Side-chain substitutions in a nanobody directed at a RelE/ParE family toxin

The target is a type II toxin-antitoxin system RelE/ParE family toxin from Flavobacterium.

Target sequence: MEVIWTEKAEKTYSKNYEYLVENWSLTIAEKFDEEVLKTIDIISKNPHLGLYNRDFDFSSILVVKQITLFYTVVGGKILLLLFHDNRQKEVKDLF

Starting nanobody, numbered sequentially rather than by an antibody scheme: QVQLQESGGGLVQPGGSLRLSCAASGTSYRSPRMGWYRQAPGKERELVASIFRSGKAYYAESVEGRFTISRDNVKNTLYLQMNSLKPEDTAMYYCRDFLSRSWGQGTQVTVSS

Folding the sequences together gives this model.
């Protein structure tokens, strides 16, 4: 299934990656990247694995402990909505 | 889908310079991030530098101050200017778009006396 990045998804991904590089390390930021790609691969093959919210018509899935990806399925495509920071906490909470 | 082609590698003496290029086609213009990676024989592949679509860049500690990453969003081209090259920079260099799942063939950089 094709995956489309919204502008908000791009900006929130970038903000989370930058936070990790600046406050932790490039190595930790790269581990976050690996988890993002893995999560996108999972939902591209099985978009129903996310937690569906019927009130707002979106799905969510954890990327790492601190970061949740919100997405929706529109016209047979996956639309990435945002990468939400669940809490602004210690590196140990990411893994 | 994204197609990537690296070029600009070669043999250079210590202290020399090289400029690597990566031509990207497909959706790479919209990619939030691109990067250069390298792999020396018998070692793990490592991130060398990355750059956001905004132009903000990050570098591995081992290359900071010597290497400069840049991107041309109009031409969909990624560059790595490598100065003050050391023998430990010898590796196969790969460019990667964040959205790509595959690696290209890479371009060999060899720094030897």
């Amino acid at each position: 299934m094709e995956v489309i990045w919204t502008e908000k998804a791009e900006k929130t991904y970038s903000k989370n990656y930058e936070y990790l590089v600046e406050n932790w390390s490039l190595t930790i930021a790269e581990k976050f990247d690996e988890e993002v790609l893995k999560t996108i691969d999972i939902i591209s093959k099985n978009p129903h694995l996310g937690l569906y919210n019927r009130d707002f018509d979106f799905s969510s899935i954890l990327v790492v402990k601190q970061i949740t990806l919100f997405y929706t399925v529109v016209g047979g495509k996956i639309l990435l909505l945002l990468f939400h920071d669940n809490r602004q906490k210690e590196v140990k909470d990411l893994f | 889908q994204v197609q990537l082609q690296e070029s600009g590698g070669g043999l250079v003496q210590p202290g020399g310079s090289l400029r690597l290029s990566c031509a990207a086609s497909g959706t790479s213009y919209r990619s939030p991030r691109m990067g250069w990676y390298r792999q020396a024989p018998g070692k793990e592949r490592e991130l060398v530098a990355s750059i956001f679509r905004s132009g903000k860049a990050y570098y591995a500690e081992s290359v900071e101050g010597r290497f400069t990453i840049s991107r041309d969003n109009v031409k969909n081209t990624l560059y790595l200017q490598m100065n003050s090259l050391k023998p430990e920079d010898t590796a196969m260099y790969y460019c990667r778009d964040f959205l790509s799942r595959s690696w290209g063939q890479g371009t060999q950089v060899t720094v030897s006396s």

All structures and binding effects here are model predictions, and experiments might show otherwise.

Round 1 introduces p.Lys56Thr and p.Phe98Asp into the nanobody, and predicted affinity decreases sharply. In the starting design, CDR2 Lys56 forms salt bridges with target Glu18 and Glu22, while CDR3 Phe98 lies against a largely hydrophobic patch of target Trp5, Tyr13, Asp33, Val36 and Leu37. The variant cannot be placed reliably, so its contacts are unknown. Threonine cannot form salt bridges, and aspartate would bring a negative charge into the patch, so either could be responsible. The starting design remains the running best.

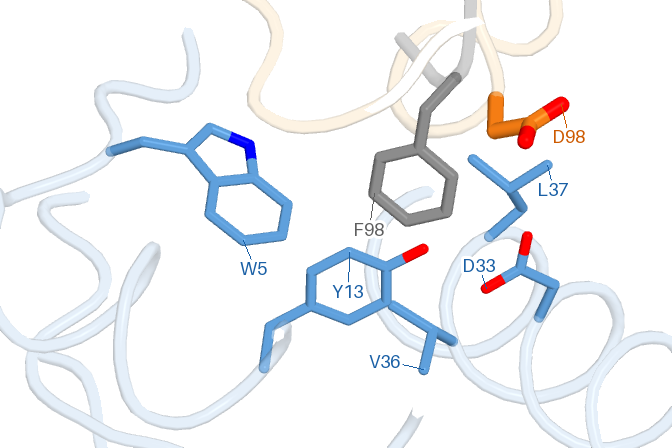
p.Phe98Asp overlaid on the earlier pose near target Trp5, Tyr13, Val36 and Leu37, with the old side chain gray, the new one orange and target residues blue. The close-ups each come from a single predicted structure, whose polar contacts are dashed; the text goes by what most predictions agree on, which may be fewer bonds.

With p.Arg33Pro, p.Phe52Tyr and p.Leu99Ile, the round 2 variant is predicted to bind much more weakly. CDR1 Arg33 normally hydrogen-bonds to target Tyr13, rests on Tyr17 and pairs with Glu30 and Asp33. Binder Phe52 covers target Ser14, Tyr17 and Glu18, and binder Leu99 touches target Trp5. The new arrangement is uncertain, but proline is the likeliest cause, since it removes the charge and constrains the backbone.

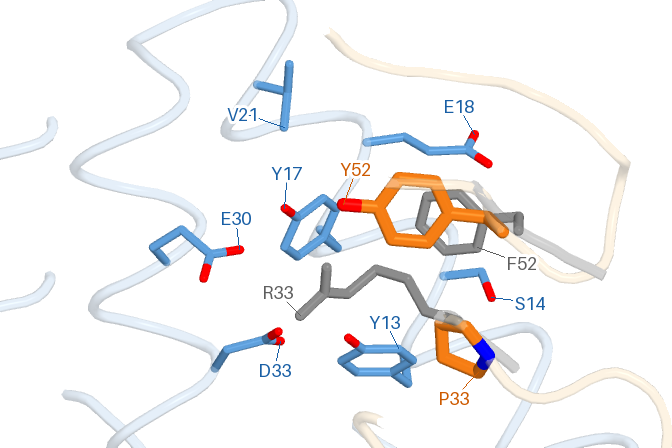
p.Phe52Tyr and p.Arg33Pro overlaid on the earlier pose beside target Tyr13, Tyr17, Glu30 and Asp33.

Round 3 combines p.Phe98Trp with p.Arg101Gly and is disfavored by the calculation. No dependable pose emerges. Tryptophan keeps the aromatic character of binder position 98 but may be too large for the patch, while glycine gives up the salt bridge from CDR3 Arg101 to target Asp41.

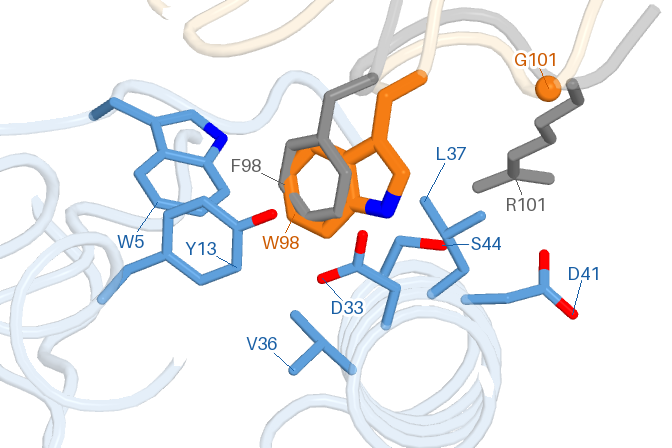
p.Phe98Trp and p.Arg101Gly with target Trp5, Tyr13, Leu37 and Asp41.

In round 4, p.Lys56Arg and p.Tyr58Met leave predicted binding essentially unchanged. Binder Arg56 pairs with target Glu18 but no longer with Glu22. Binder Met58 keeps the tyrosine's contacts with target Glu18 and Val21 and adds Tyr17, but loses the hydrogen bond to Glu22. These links to Glu22 thus appear dispensable, or are offset by the new packing. Neither substitution is carried forward.

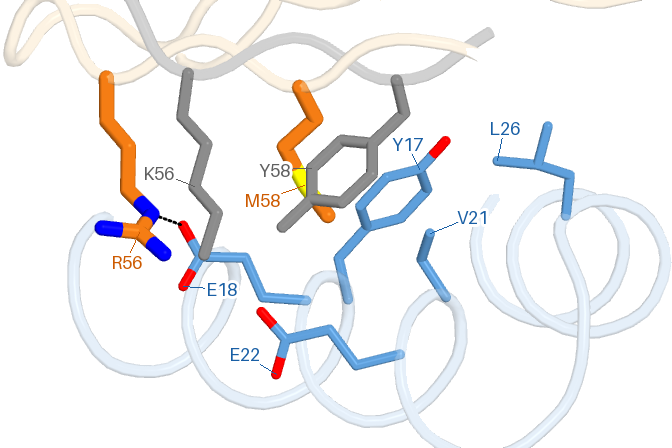
p.Tyr58Met and p.Lys56Arg with target Tyr17, Glu18, Val21 and Glu22.

Round 5 makes p.Tyr58Leu and p.Arg96Asp, and predicted binding is weaker, with the geometry unresolved. Binder Arg96 only grazes target Leu37, so little direct contact is at stake. Reversing its charge, however, may be unwelcome beside a nonpolar residue on an otherwise acidic face. The effect of leucine at binder position 58 cannot be separated from this.

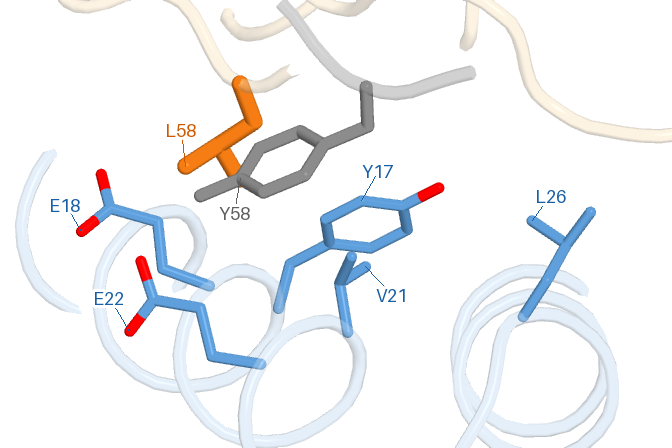
p.Tyr58Leu with target Tyr17, Glu18, Val21 and Glu22.

The round 6 pair, p.Phe52His and p.Tyr58Ile, is predicted to destabilize the complex. Both sites lie in CDR2, facing the target helix that carries Tyr17 and Glu18. Smaller side chains may cover this helix less well, although the model offers no trustworthy structure to confirm it. The starting design is still the running best.

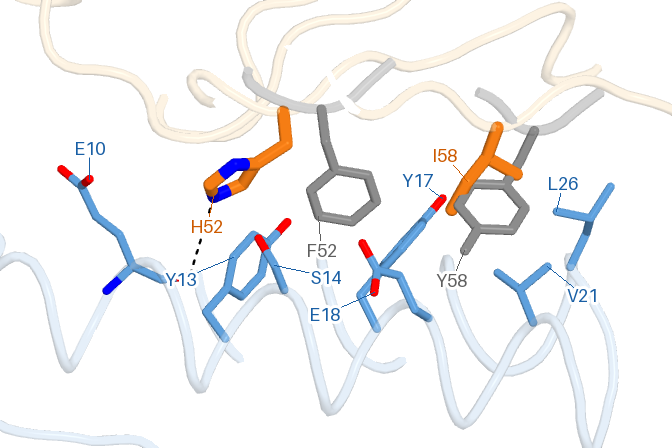
p.Tyr58Ile and p.Phe52His with target Ser14, Tyr17, Glu18 and Val21.

Round 7 introduces p.Arg33Lys and p.Leu99Lys, and predicted affinity increases. Binder Lys33 loses the hydrogen bond to target Tyr13 but lies against Tyr13 and Tyr17 and retains the salt bridges to Glu30 and Asp33. Binder Lys99 keeps leucine's contact with target Trp5 and adds a salt bridge to Glu10. Lysine plausibly suits this site because its hydrocarbon stem can rest on a ring while its tip reaches a carboxylate. Binder Arg101 also gains contact with target Leu37. Both substitutions enter the running best.

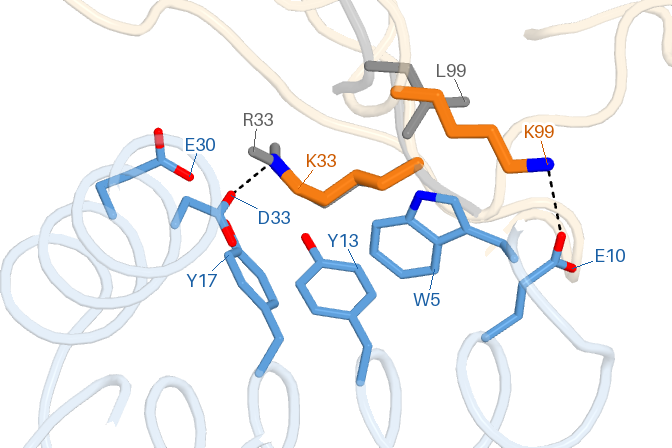
p.Arg33Lys and p.Leu99Lys with target Trp5, Glu10, Tyr13, Glu30 and Asp33.

Round 8 adds p.Lys33Tyr, p.Ser50Val and p.Arg101Tyr, a combination strongly disfavored by the calculation. The variant has no well-defined placement. The tyrosines remove the positive charges that paired with target Glu30, Asp33 and Asp41, which may explain the loss. Binder Ser50, in CDR2, only brushes target Tyr17, so its contacts say little about the valine.

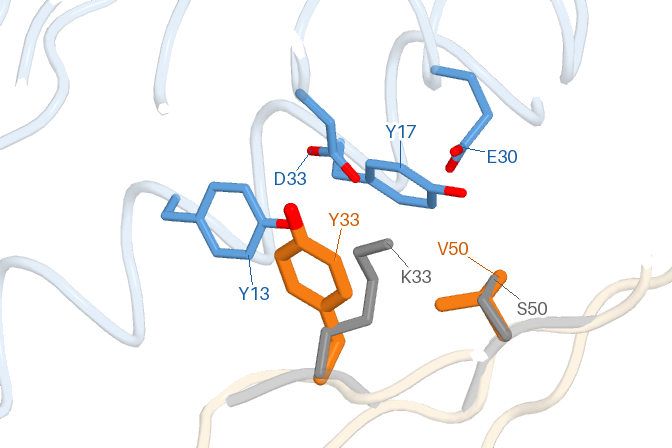
p.Lys33Tyr and p.Ser50Val overlaid on the earlier pose near target Tyr13, Tyr17, Glu30 and Asp33.

In round 9, p.Pro32Phe, p.Phe52Trp and p.Tyr58Val give a design predicted to bind more tightly. CDR1 Phe32 keeps proline's contacts with target Glu10 and Tyr13 and extends to Trp5. Binder Trp52 stays against target Ser14 and Tyr17, leaves Glu18, and hydrogen-bonds to Ser14, as an indole can and a phenyl ring cannot. Binder Val58 trades target Tyr17 and Val21 for Leu26. Meanwhile, binder Lys33 gains a hydrogen bond to target Tyr13 and loses its salt bridge to Glu30. The larger rings may fit the surface better, but no substitution is tested alone, and all three are carried forward.

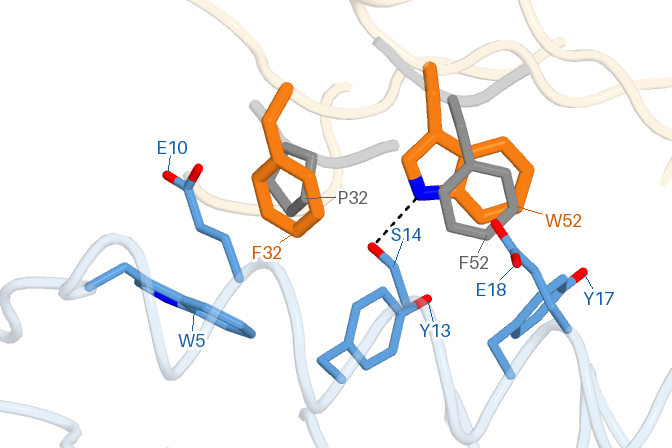
p.Phe52Trp and p.Pro32Phe with target Trp5, Glu10, Tyr13, Ser14 and Tyr17.

Round 10 makes p.Arg53Gly, p.Val58Met and p.Phe98Ser, and predicted binding is far weaker. The model cannot settle on a pose. Glycine removes the salt bridge from CDR2 Arg53 to target Glu10, and serine is too small and polar to cover the hydrophobic patch. These seem likelier causes than Met58, which appeared without net cost in round 4.

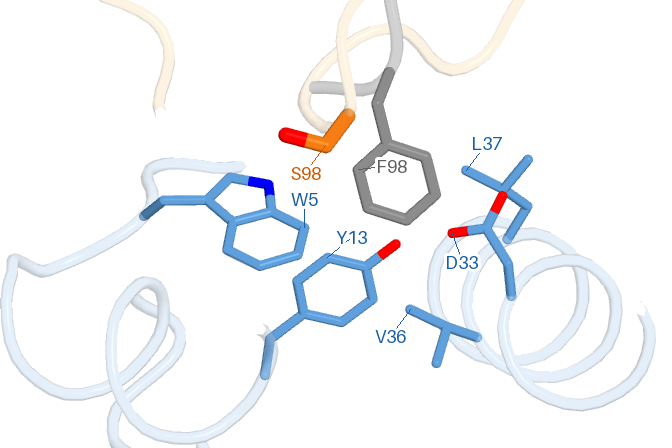
p.Phe98Ser with target Trp5, Tyr13, Asp33, Val36 and Leu37.

The substitutions of round 11, p.Lys33Pro, p.Phe98Val and p.Arg101Tyr, are predicted to destabilize the complex severely. The new contacts are again unknown. The binder gives up its charged partners for target Asp33 and Asp41, and valine, although hydrophobic, probably cannot span the patch as phenylalanine does.

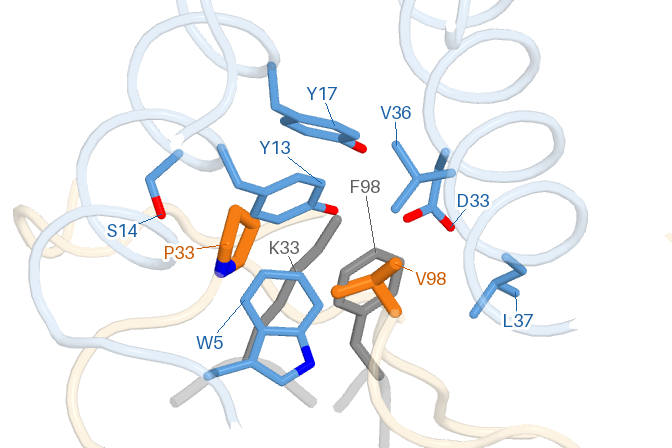
p.Phe98Val and p.Lys33Pro with target Trp5, Tyr13, Asp33, Val36 and Leu37.

With p.Tyr59Phe and p.Arg96Met in round 12, predicted affinity increases greatly. Binder position 59, in CDR2, has only slight contact with target Leu26 before and after. CDR3 Met96 settles against target Leu37, which arginine merely grazed, and a flexible nonpolar chain is a natural partner for leucine. Nearby, binder Lys99 gains a backbone hydrogen bond to target Trp5, and binder Arg101 meets target Ile40 while losing its salt bridge to Asp41. These changes suggest a better-seated CDR3, though a contribution from Phe59 cannot be excluded. The variant becomes the running best.

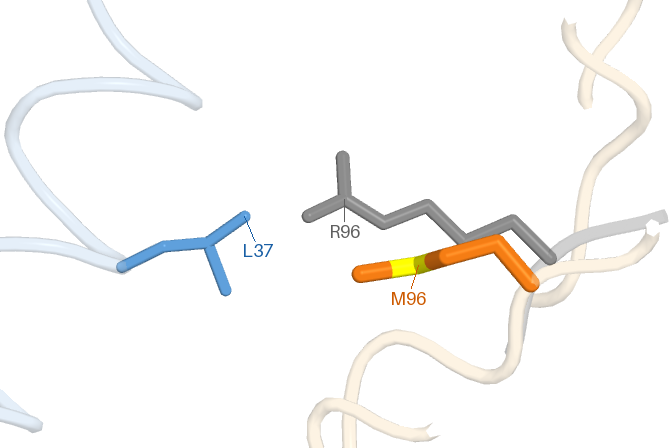
p.Arg96Met beside target Leu37.

Round 13 tries p.Phe32Tyr and p.Met96Pro, and the variant is predicted to bind far more weakly. Its position on the target is uncertain. Proline probably sacrifices the contact with target Leu37 and may distort the base of CDR3. Tyrosine adds a hydroxyl that may not fit among target Trp5, Glu10 and Tyr13.

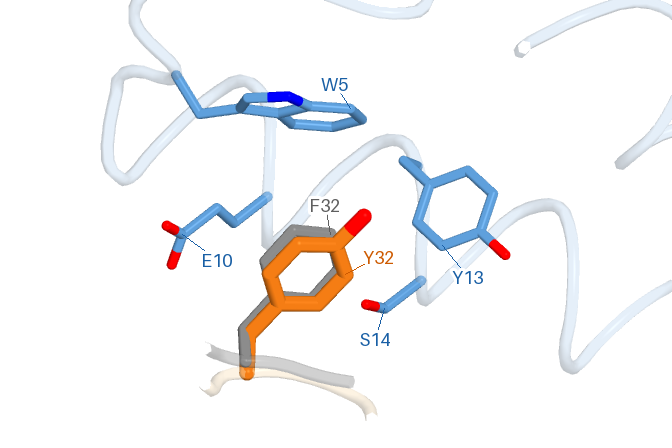
p.Phe32Tyr overlaid on the earlier pose near target Trp5, Glu10 and Tyr13.

In round 14, p.Phe32Trp, p.Phe59Leu and p.Arg101Ala are heavily disfavored by the calculation. Binder Trp32 touches the same target residues as phenylalanine, and binder Leu59 remains at the margin near target Leu26. Binder Ala101, however, loses target Ile40 and hardly reaches Leu37, while binder Lys99 loses both its packing with target Trp5 and its salt bridge to Glu10. The bulkier Trp32 may displace Lys99 from these shared partners, or truncating Arg101 may loosen the loop.

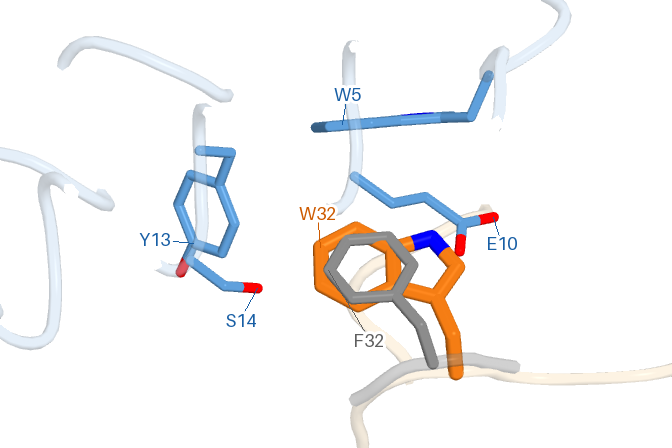
p.Phe32Trp with target Trp5, Glu10, Tyr13 and Ser14.

Round 15 pairs p.Phe32Leu with p.Phe98Gly, and predicted affinity falls steeply. No reliable structure results. Both binder rings contact target Trp5 and Tyr13, so removing them together probably strips away much of the hydrophobic center of the interface.

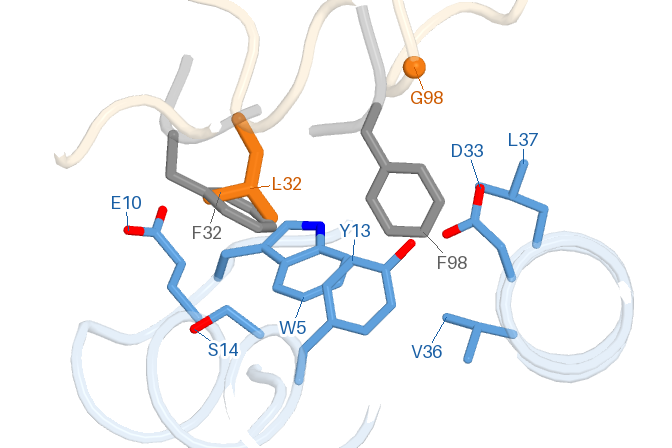
p.Phe32Leu and p.Phe98Gly with target Trp5, Glu10, Tyr13, Val36 and Leu37.

For p.Lys33Ile and p.Lys99Phe in round 16, predicted binding is much weaker, and the pose is undetermined. The new side chains could in principle lie against target Tyr13 and Trp5, but neither can pair with Asp33 or Glu10. Hydrophobic contact alone appears insufficient for at least one of these sites.

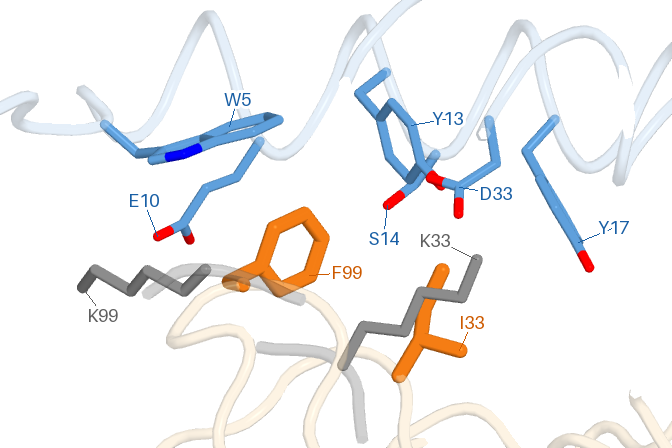
p.Lys99Phe and p.Lys33Ile with target Trp5, Glu10, Tyr13 and Asp33.

Round 17 introduces p.Lys99Arg and p.Arg101Leu, and predicted affinity decreases. Binder Arg99 keeps the salt bridge to target Glu10 but loses the packing and backbone hydrogen bond with Trp5, which now bonds to the backbone of binder Phe98. Binder Leu101 retains target Ile40 and exchanges Leu37 for Val3. Farther away, binder Trp52 gains contact with target Tyr13 but loses its hydrogen bond to Ser14. In the framework, Tyr37 loses its hydrogen bond to target Glu30, and Leu47 leaves target Leu26. The nanobody appears to shift as a whole, so preserving the charge at position 99 does not ensure the same fit.

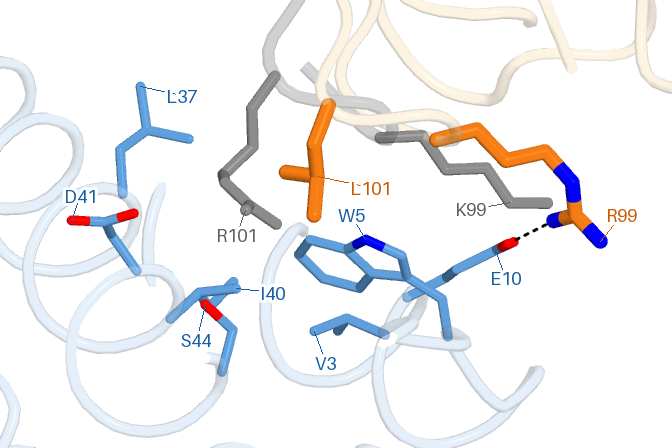
p.Arg101Leu and p.Lys99Arg with target Val3, Trp5, Glu10, Leu37 and Ile40.

The best design overall is that of round 12, which carries p.Pro32Phe, p.Arg33Lys, p.Phe52Trp, p.Tyr58Val, p.Tyr59Phe, p.Arg96Met and p.Leu99Lys. It is predicted to bind much more tightly than the starting nanobody, and its interface is modelled with confidence.

Final sequence: QVQLQESGGGLVQPGGSLRLSCAASGTSYRSFKMGWYRQAPGKERELVASIWRSGKAVFAESVEGRFTISRDNVKNTLYLQMNSLKPEDTAMYYCMDFKSRSWGQGTQVTVSS

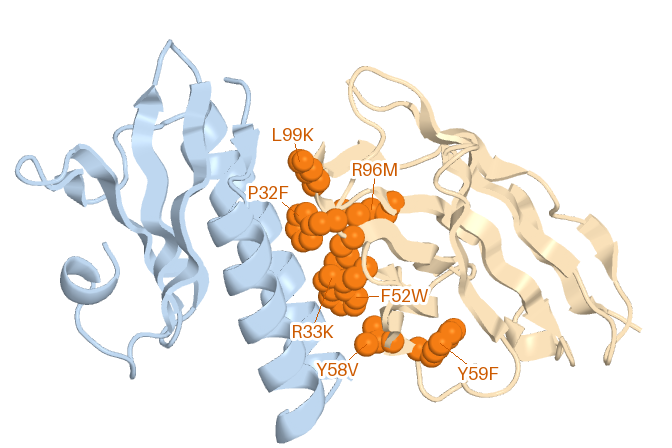
The whole final complex, with the target pale blue, the binder pale orange and the side chains that differ from the start shown as orange spheres.

Against this target, the predictions favor a hydrophobic center bordered by positive charges. Binder Phe98 and Phe32 share target Trp5 and Tyr13, with Phe98 also covering Val36 and Leu37. Binder Met96 and the long side chain of Arg101 extend this packing over target Leu37 and Ile40, and binder Trp52 supplies both a ring for target Tyr17 and a hydrogen bond for Ser14. Around them, binder Lys33 pairs with target Asp33, binder Arg53 and Lys99 with target Glu10, and binder Lys56 with target Glu18 and Glu22. Framework Tyr37 and Leu47 hold the edge at target Glu30 and Leu26, while binder position 58 appears more permissive.

Because the substitutions always come in groups, the cautions rest on patterns. The predictions disfavor variants that replace Phe98 or the newly installed Phe32, remove the positive charge at 33, put proline or aspartate at 96, or replace Arg101. They favor lysine at 99, where a single side chain can meet both an aromatic ring and an acid on the target.